User: The target is a helix-turn-helix protein from Clostridia, possibly just one domain of it: MIGLKIKQLREQQNFSLRRLAQITGLSHGFLCDIEHGRCNPSIKTLTIIANALRVKPEFILSNLDTVGTNKKIL

The starting design is a 75-residue minibinder: SGKERIKKKYAKKIEKLAKENPAIAPLLLELFDKFANKATPPGGDAGREMTEAELEDNMRLLLAVIRARVAEANQ

Predicted structure:
């Protein structure tokens, strides 16, 4: 999930959601919704978040490898 | 409609990449569905749909990001 990866990267850098909102210019509520999977970002929004987290957008989009357990085959 | 035409155009491009990169094909198809059908417009207004111009731009950017990932994996 894109939101889970964003949350993991944010926590690894010890950023609060408020800190990430300040850096990106995005609202706290929007970031919260993205991290919890309640909405999906556009690529432009994803790129802004990725830049703040100092990763490339394509790194965030590699979420399939988290499903080794049984079910996330597309 | 114009949005359907845009979606079909980029679906063809992503299907070609999926055929060329079968190990990540399921990821590419999932990303297409998320960003073509389910993405919130820039600025975070989840209450409205993307315009055709916003959708075209979003799909163009998605394809660029996917191509960058494929290129890095092939090095």
């Amino acid at each position: 999930m894109i939101g889970l990866k964003i949350k993991q990267l944010r926590e690894q850098q010890n950023f609060s959601l408020r800190r990430l909102a300040q850096i990106t210019g995005l609202s706290h509520g929007f970031l919260c919704d993205i991290e919890h999977g309640r909405c999906n970002p556009s690529i432009k929004t994803l790129t802004i978040i990725a830049n703040a987290l100092r990763v490339k957008p394509e790194f965030i989009l590699s979420n399939l490898d988290t499903v080794g357990t049984n079910k996330k085959i597309l | 409609s114009g949005k359907e035409r845009i979606k079909k155009k980029y679906a063809k491009k992503i299907e070609k990449l999926a055929k060329e990169n079968p190990a990540i094909a399921p990821l590419l198809l999932e990303l297409f569905d998320k960003f073509a059908n389910k993405a919130t417009p820039p600025g975070g207004d989840a209450g409205r749909e993307m315009t055709e111009a916003e959708l075209e731009d979003n799909m163009r950017l998605l394809l660029a990001v996917i191509r960058a990932r494929v290129a890095e994996a092939n090095q």

Where do they meet?

Advisor: The site spans target I2, F30, the C39 to S42 loop, helical residues I43 to L46, and P57, E58, L61, S62 and L74. Binder helix 2 presents L27, L31 and F35, a loop carries T40 and P42, and helix 3 supplies N58, L61, L62, V65, R69 and E72. Both chains have an L61. All structures here are computed, and every effect on binding is a prediction drawn from them, not a measurement.

User: What is the expected outcome of E72L, in binder helix 3, relative to the start?

Advisor: Binding is likely improved. Binder E72 sits near target E58, putting like charges close together. Leucine removes that pairing and only grazes target S62, so the gain probably comes from relieved repulsion more than new packing. E72L becomes the working design, the reference for further replacements.

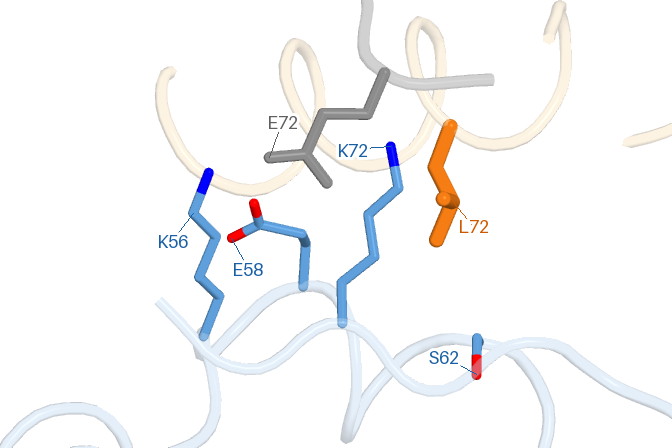
E72L with target K56, E58, S62 and K72, showing the old side chain in gray, the new one in orange and target residues in blue. These views use one predicted model apiece and draw its polar contacts as dashes; the description keeps to bonds found in a majority of the models.

User: What is the net effect of A68K, in the same helix?

Advisor: No net effect is predicted. Binder A68 rests against target E58, and lysine does the same. Its positive charge could suit the glutamate, but no salt bridge appears. The working design keeps alanine.

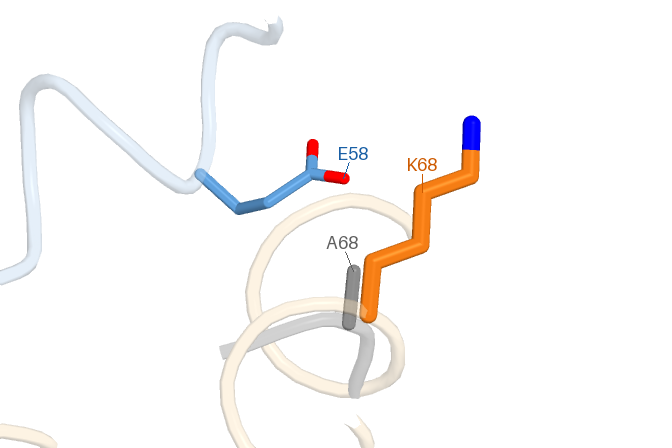
A68K beside target E58.

User: How does A68H affect the bound state?

Advisor: It is predicted to be destabilised. Histidine replaces alanine's packing on target E58 with a hydrogen bond. Elsewhere, binder L31 gains contact with target L64, while binder V65 loses target P57. Accommodating the ring may shift the helix at a cost the hydrogen bond does not repay. A68 stays.

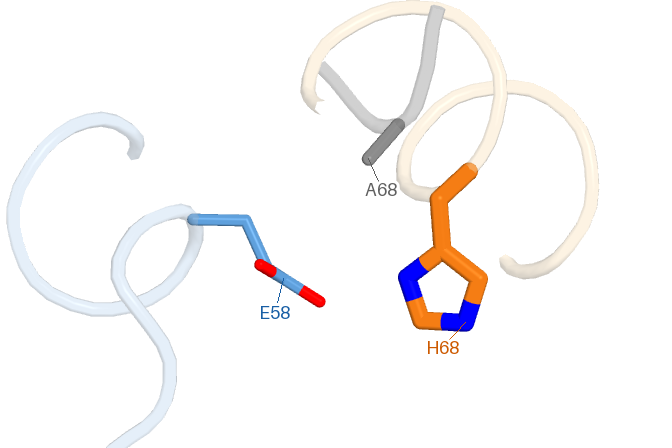
A68H with target E58.

User: What is expected of P42D, in the binder's loop?

Advisor: Binding is likely comparable to the working design. Proline packs against target S42 and K44, whereas aspartate hydrogen-bonds to S42 and still lies against K44. Binder K34 loses target I2, and binder T40 loses its backbone pairing with target S42. The gain and losses may cancel, and proline is retained.

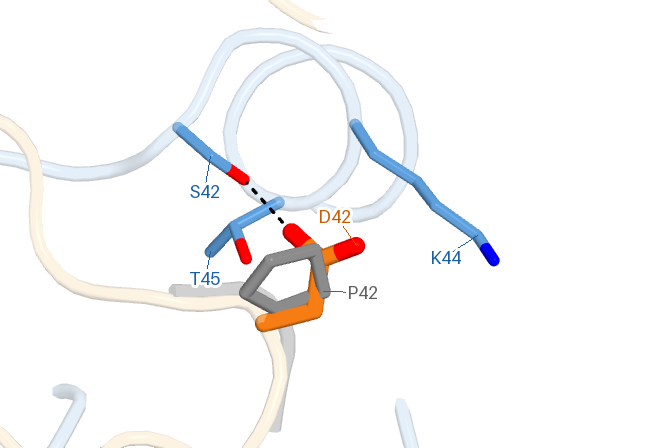
P42D among target S42, K44 and T45.

User: Does L27V, in helix 2, change binding overall?

Advisor: The prediction shows essentially no change. In the working design, binder L27 leans on target N63, and the shorter valine meets target L64 instead. Exchanging partners so freely suggests that this position needs no exact fit. L27 remains.

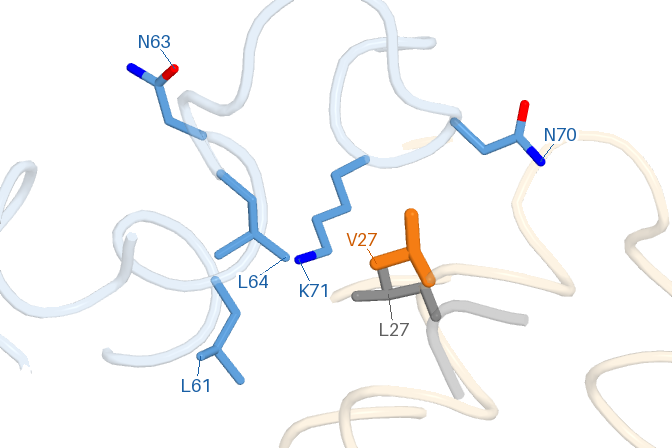
L27V near target L61, N63 and L64.

User: What does P42Y do to the bound state?

Advisor: Its predicted stability is about the same. Tyrosine keeps proline's contact with target K44, gives up S42 and reaches target L26 and I48. There seems to be room for a large ring, but touching these hydrophobic residues brings no clear advantage. The replacement is not adopted.

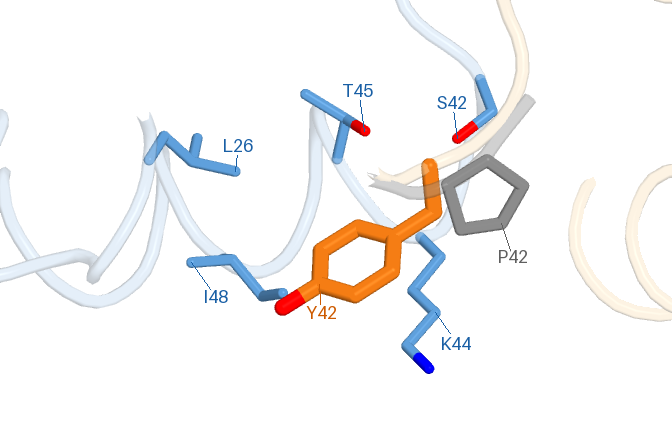
P42Y with target L26, S42, K44, T45 and I48.

User: How is L62I, in helix 3, expected to compare?

Advisor: Binding is likely to be severely impaired. Binder L62 packs against target I43, but with isoleucine the complex cannot be placed with confidence, so there are no new contacts to interpret. Isoleucine is equally hydrophobic yet branches closer to the backbone, which might spoil the fit or strain the helix. L62 is kept.

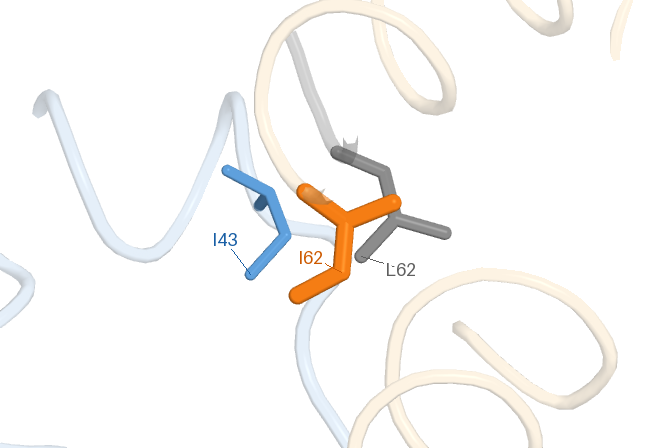
L62I next to target I43.

User: What is the net effect of L31F, in helix 2?

Advisor: A net loss in binding is predicted. Phenylalanine packs on target L61 as leucine does, and binder I24 and R69 pick up target L74. However, binder K34 leaves target I2, binder F35 leaves target S42, and binder K38 loses its backbone hydrogen bond with target N40. The larger ring may unseat these neighbours. Leucine stays.

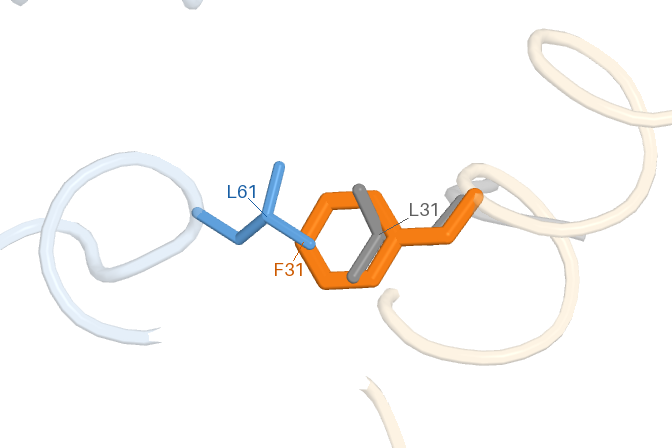
L31F against target L61.

User: How would you characterise the bound state with L27D?

Advisor: It is modelled as about equally stable. Aspartate keeps leucine's contact with target N63 and adds a hydrogen bond to it. Since both valine and a charged residue are tolerated, this position probably lies at a forgiving edge of the interface. The working design is unchanged.

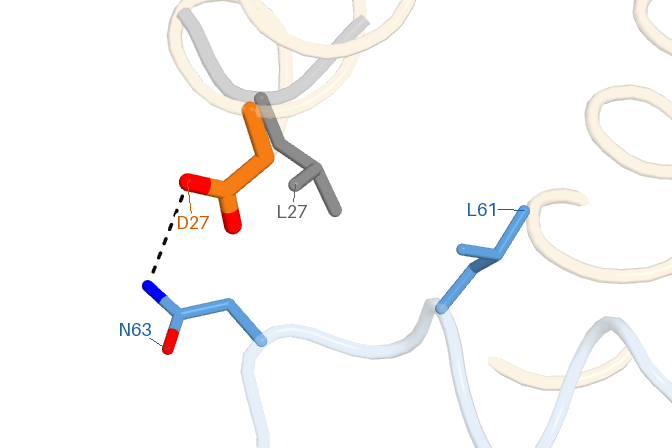
L27D with target L61 and N63.

User: What is the expected outcome of V65I, in helix 3?

Advisor: Binding is likely impaired. Valine packs against target P57, E58 and L61, while isoleucine keeps P57 and E58 but trades L61 for I43. Binder M50 and N58 gain target S42 and I43 respectively, but binder A68 loses target E58, and binder K38 loses its backbone bond with target N40. The extra carbon may crowd a snug site, so V65 is retained.

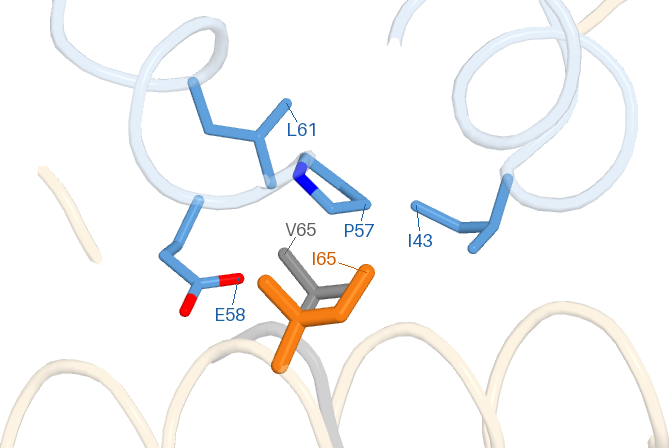
V65I among target I43, P57, E58 and L61.

User: What is the net effect of R69I, one turn along that helix?

Advisor: A net gain in binding is predicted. Arginine packs only against target S62, whereas isoleucine contacts target E58, L61 and S62. A compact hydrophobic group plausibly covers the leucine and the glutamate's carbon stem better than a long, flexible, charged chain. The working design is now E72L/R69I.

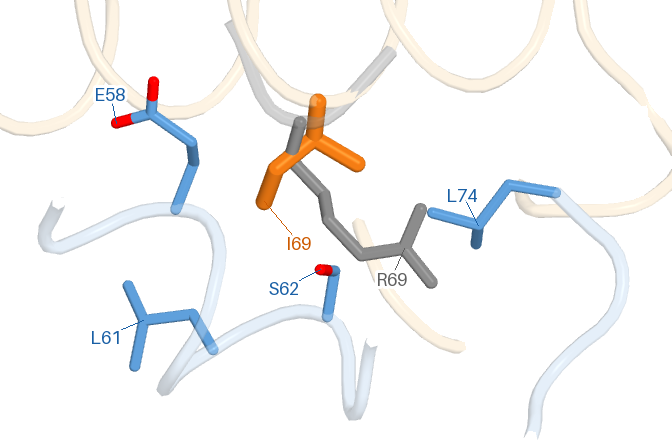
R69I with target E58, L61, S62 and L74.

User: How does A68R affect the bound state?

Advisor: It is predicted to be essentially unaltered. Arginine keeps alanine's packing on target E58 and adds a salt bridge. Such a pair can cost about as much in lost hydration and mobility as it returns. As with lysine, positive charge here brings no clear benefit, and A68 stays.

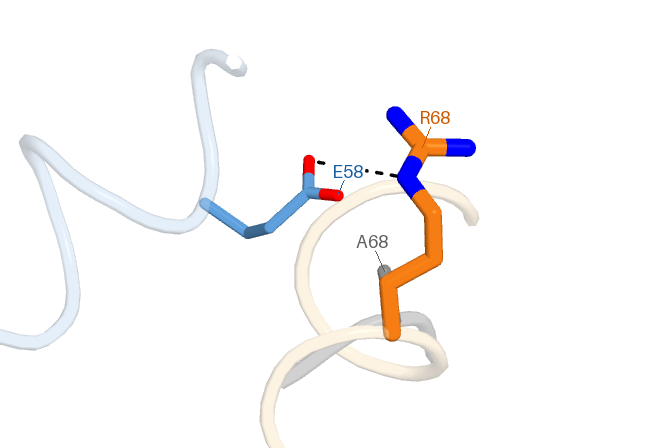
A68R beside target E58.

User: What is expected of L61I, in binder helix 3?

Advisor: Binding is likely impaired. Both side chains pack against target I43 and K44, but their surroundings differ. Binder A39 gains target S42, binder D57 forms a salt bridge with target K44, and binder N58 packs on target I43. Meanwhile, binder P42 and N58 lose target S42, and N58 loses its hydrogen bond to the I43 backbone. Branching near the binder's backbone may disturb this polar anchor. Leucine is kept.

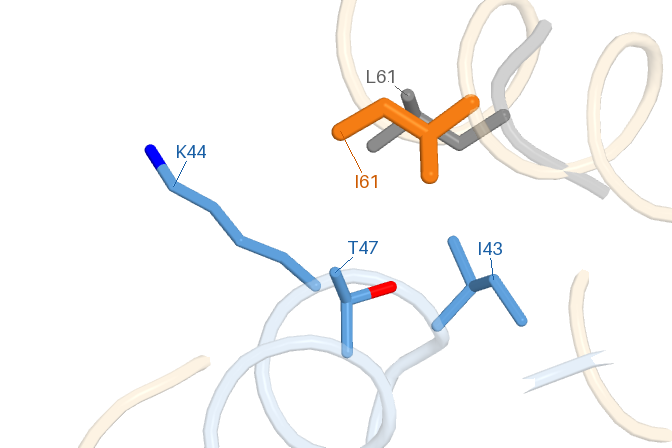
L61I with target I43, K44 and T47.

User: And what is the net effect of L61Q?

Advisor: No net effect is predicted. Glutamine maintains leucine's contact with target I43 and lets go of K44. Like leucine, it is unbranched at its first side-chain carbon, so shape may matter more here than hydrophobicity. The binder retains L61.

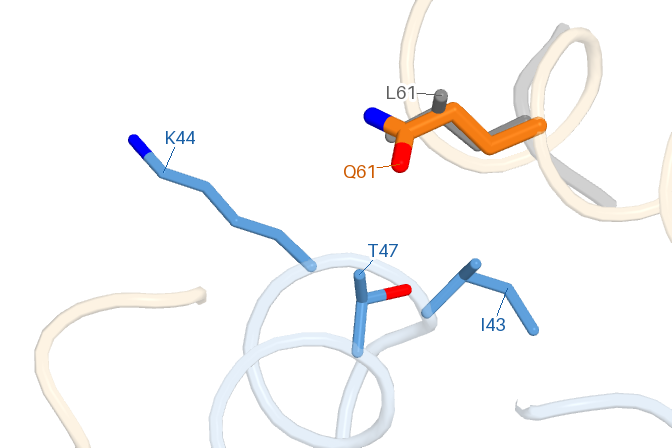
L61Q near target I43, K44 and T47.

User: What does L31I do to the bound state?

Advisor: The prediction is that it is destabilised. Isoleucine keeps leucine's contact with target L61 and adds L64, while binder F35 gains target N40 and binder V65 gains target L61. But binder K34 loses target I2 and N40, and F35 loses target S42. This resembles the phenylalanine case and suggests that leucine's shape helps seat helix 2. L31 remains.

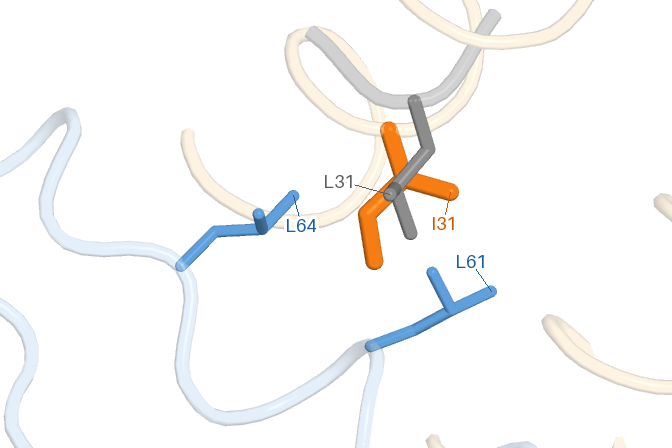
L31I with target L61 and L64.

User: How is P42N expected to compare with the working design?

Advisor: Binding is likely comparable. Like aspartate, asparagine turns proline's packing on target S42 into a hydrogen bond and stays against K44. Binder K38 loses its backbone bond with target N40. The loop appears to accept varied side chains here without rewarding them, and proline stays.

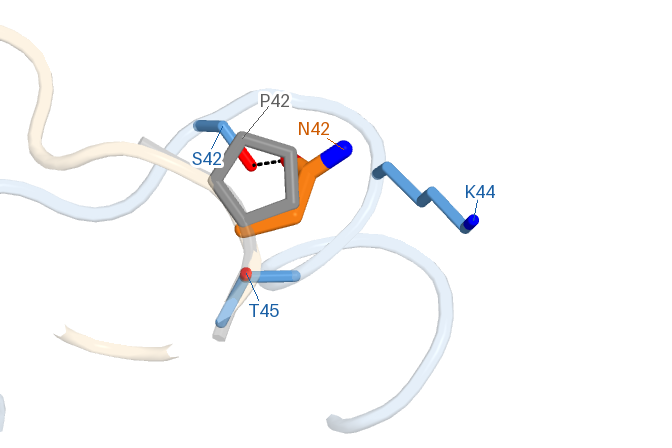
P42N among target S42, K44 and T45.

User: What is the net effect of K38S, in the same loop?

Advisor: No appreciable change is predicted. Binder K38 makes a backbone hydrogen bond with target N40, whereas serine only brushes that residue. Neither the bond nor the lysine side chain seems essential on its own. K38 is left in place.

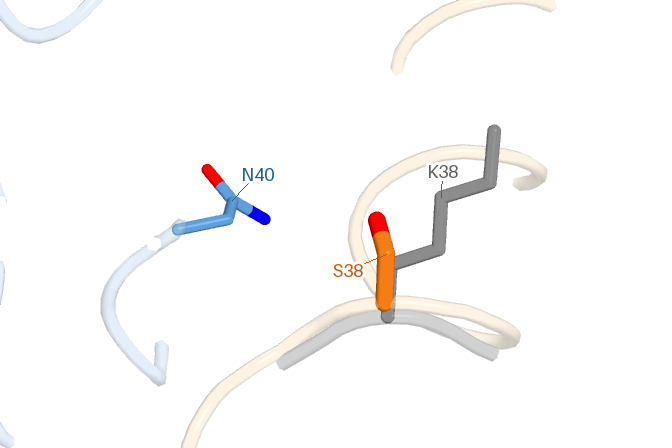
K38S beside target N40.

User: How would you characterise the bound state with L31S?

Advisor: It is predicted to be strongly destabilised. Leucine packs against target L61, which the small, polar serine hardly reaches. Binder K34 also loses target I2, and binder F35 and P42 both lose target S42. Removing this hydrophobic support probably loosens the neighbouring interface as well. L31 is kept.

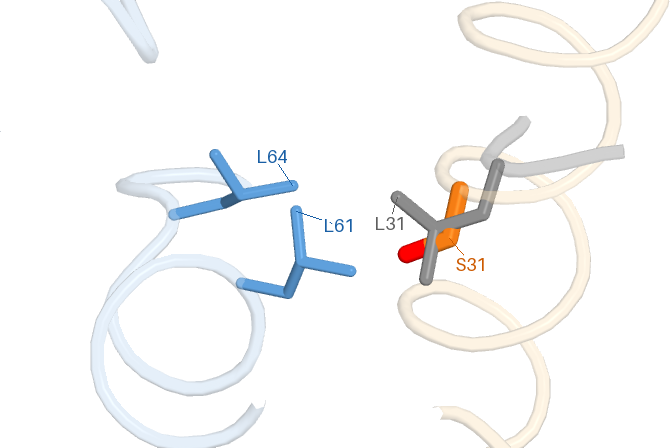
L31S near target L61 and L64.

User: Which design is best overall?

Advisor: E72L/R69I, which is predicted to bind far better than the start and has a confidently modelled interface.

Its sequence is: SGKERIKKKYAKKIEKLAKENPAIAPLLLELFDKFANKATPPGGDAGREMTEAELEDNMRLLLAVIRAIVALANQ

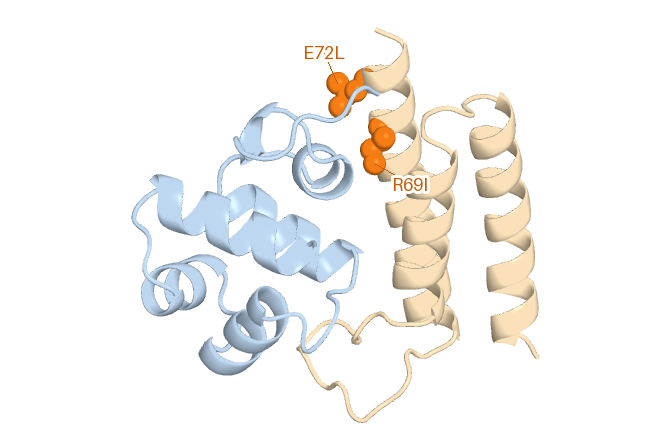
The whole final complex, with the target in pale blue, the binder in pale orange and the side chains that differ from the start as orange spheres.

User: What does this target want from a binder?

Advisor: The predictions favor closely fitted hydrophobic side chains around target I43, P57 and L61. That means leucine at binder positions 31 and 62, the most sensitive tested, valine at 65 and isoleucine at 69. Binder position 61 accepts leucine or glutamine, and 72 does better with leucine than with a glutamate near target E58.

Binder F35 packs against target I2, S42, I43 and L61. Binder T40 pairs backbones with target N40 and S42, and binder N58 hydrogen-bonds to the backbone of target I43. These look like anchors, though no replacement tests them. Binder positions 27, 38 and 42 tolerate the replacements tried, and 68 accepts alanine, lysine or arginine.

The predictions argue against histidine at binder position 68, phenylalanine or serine at 31, and isoleucine at 31, 61, 62 or 65, however conservative it looks. Added hydrogen bonds and salt bridges give no clear predicted gain in these designs, which instead favor removing a like-charge pairing and extending well-fitted packing.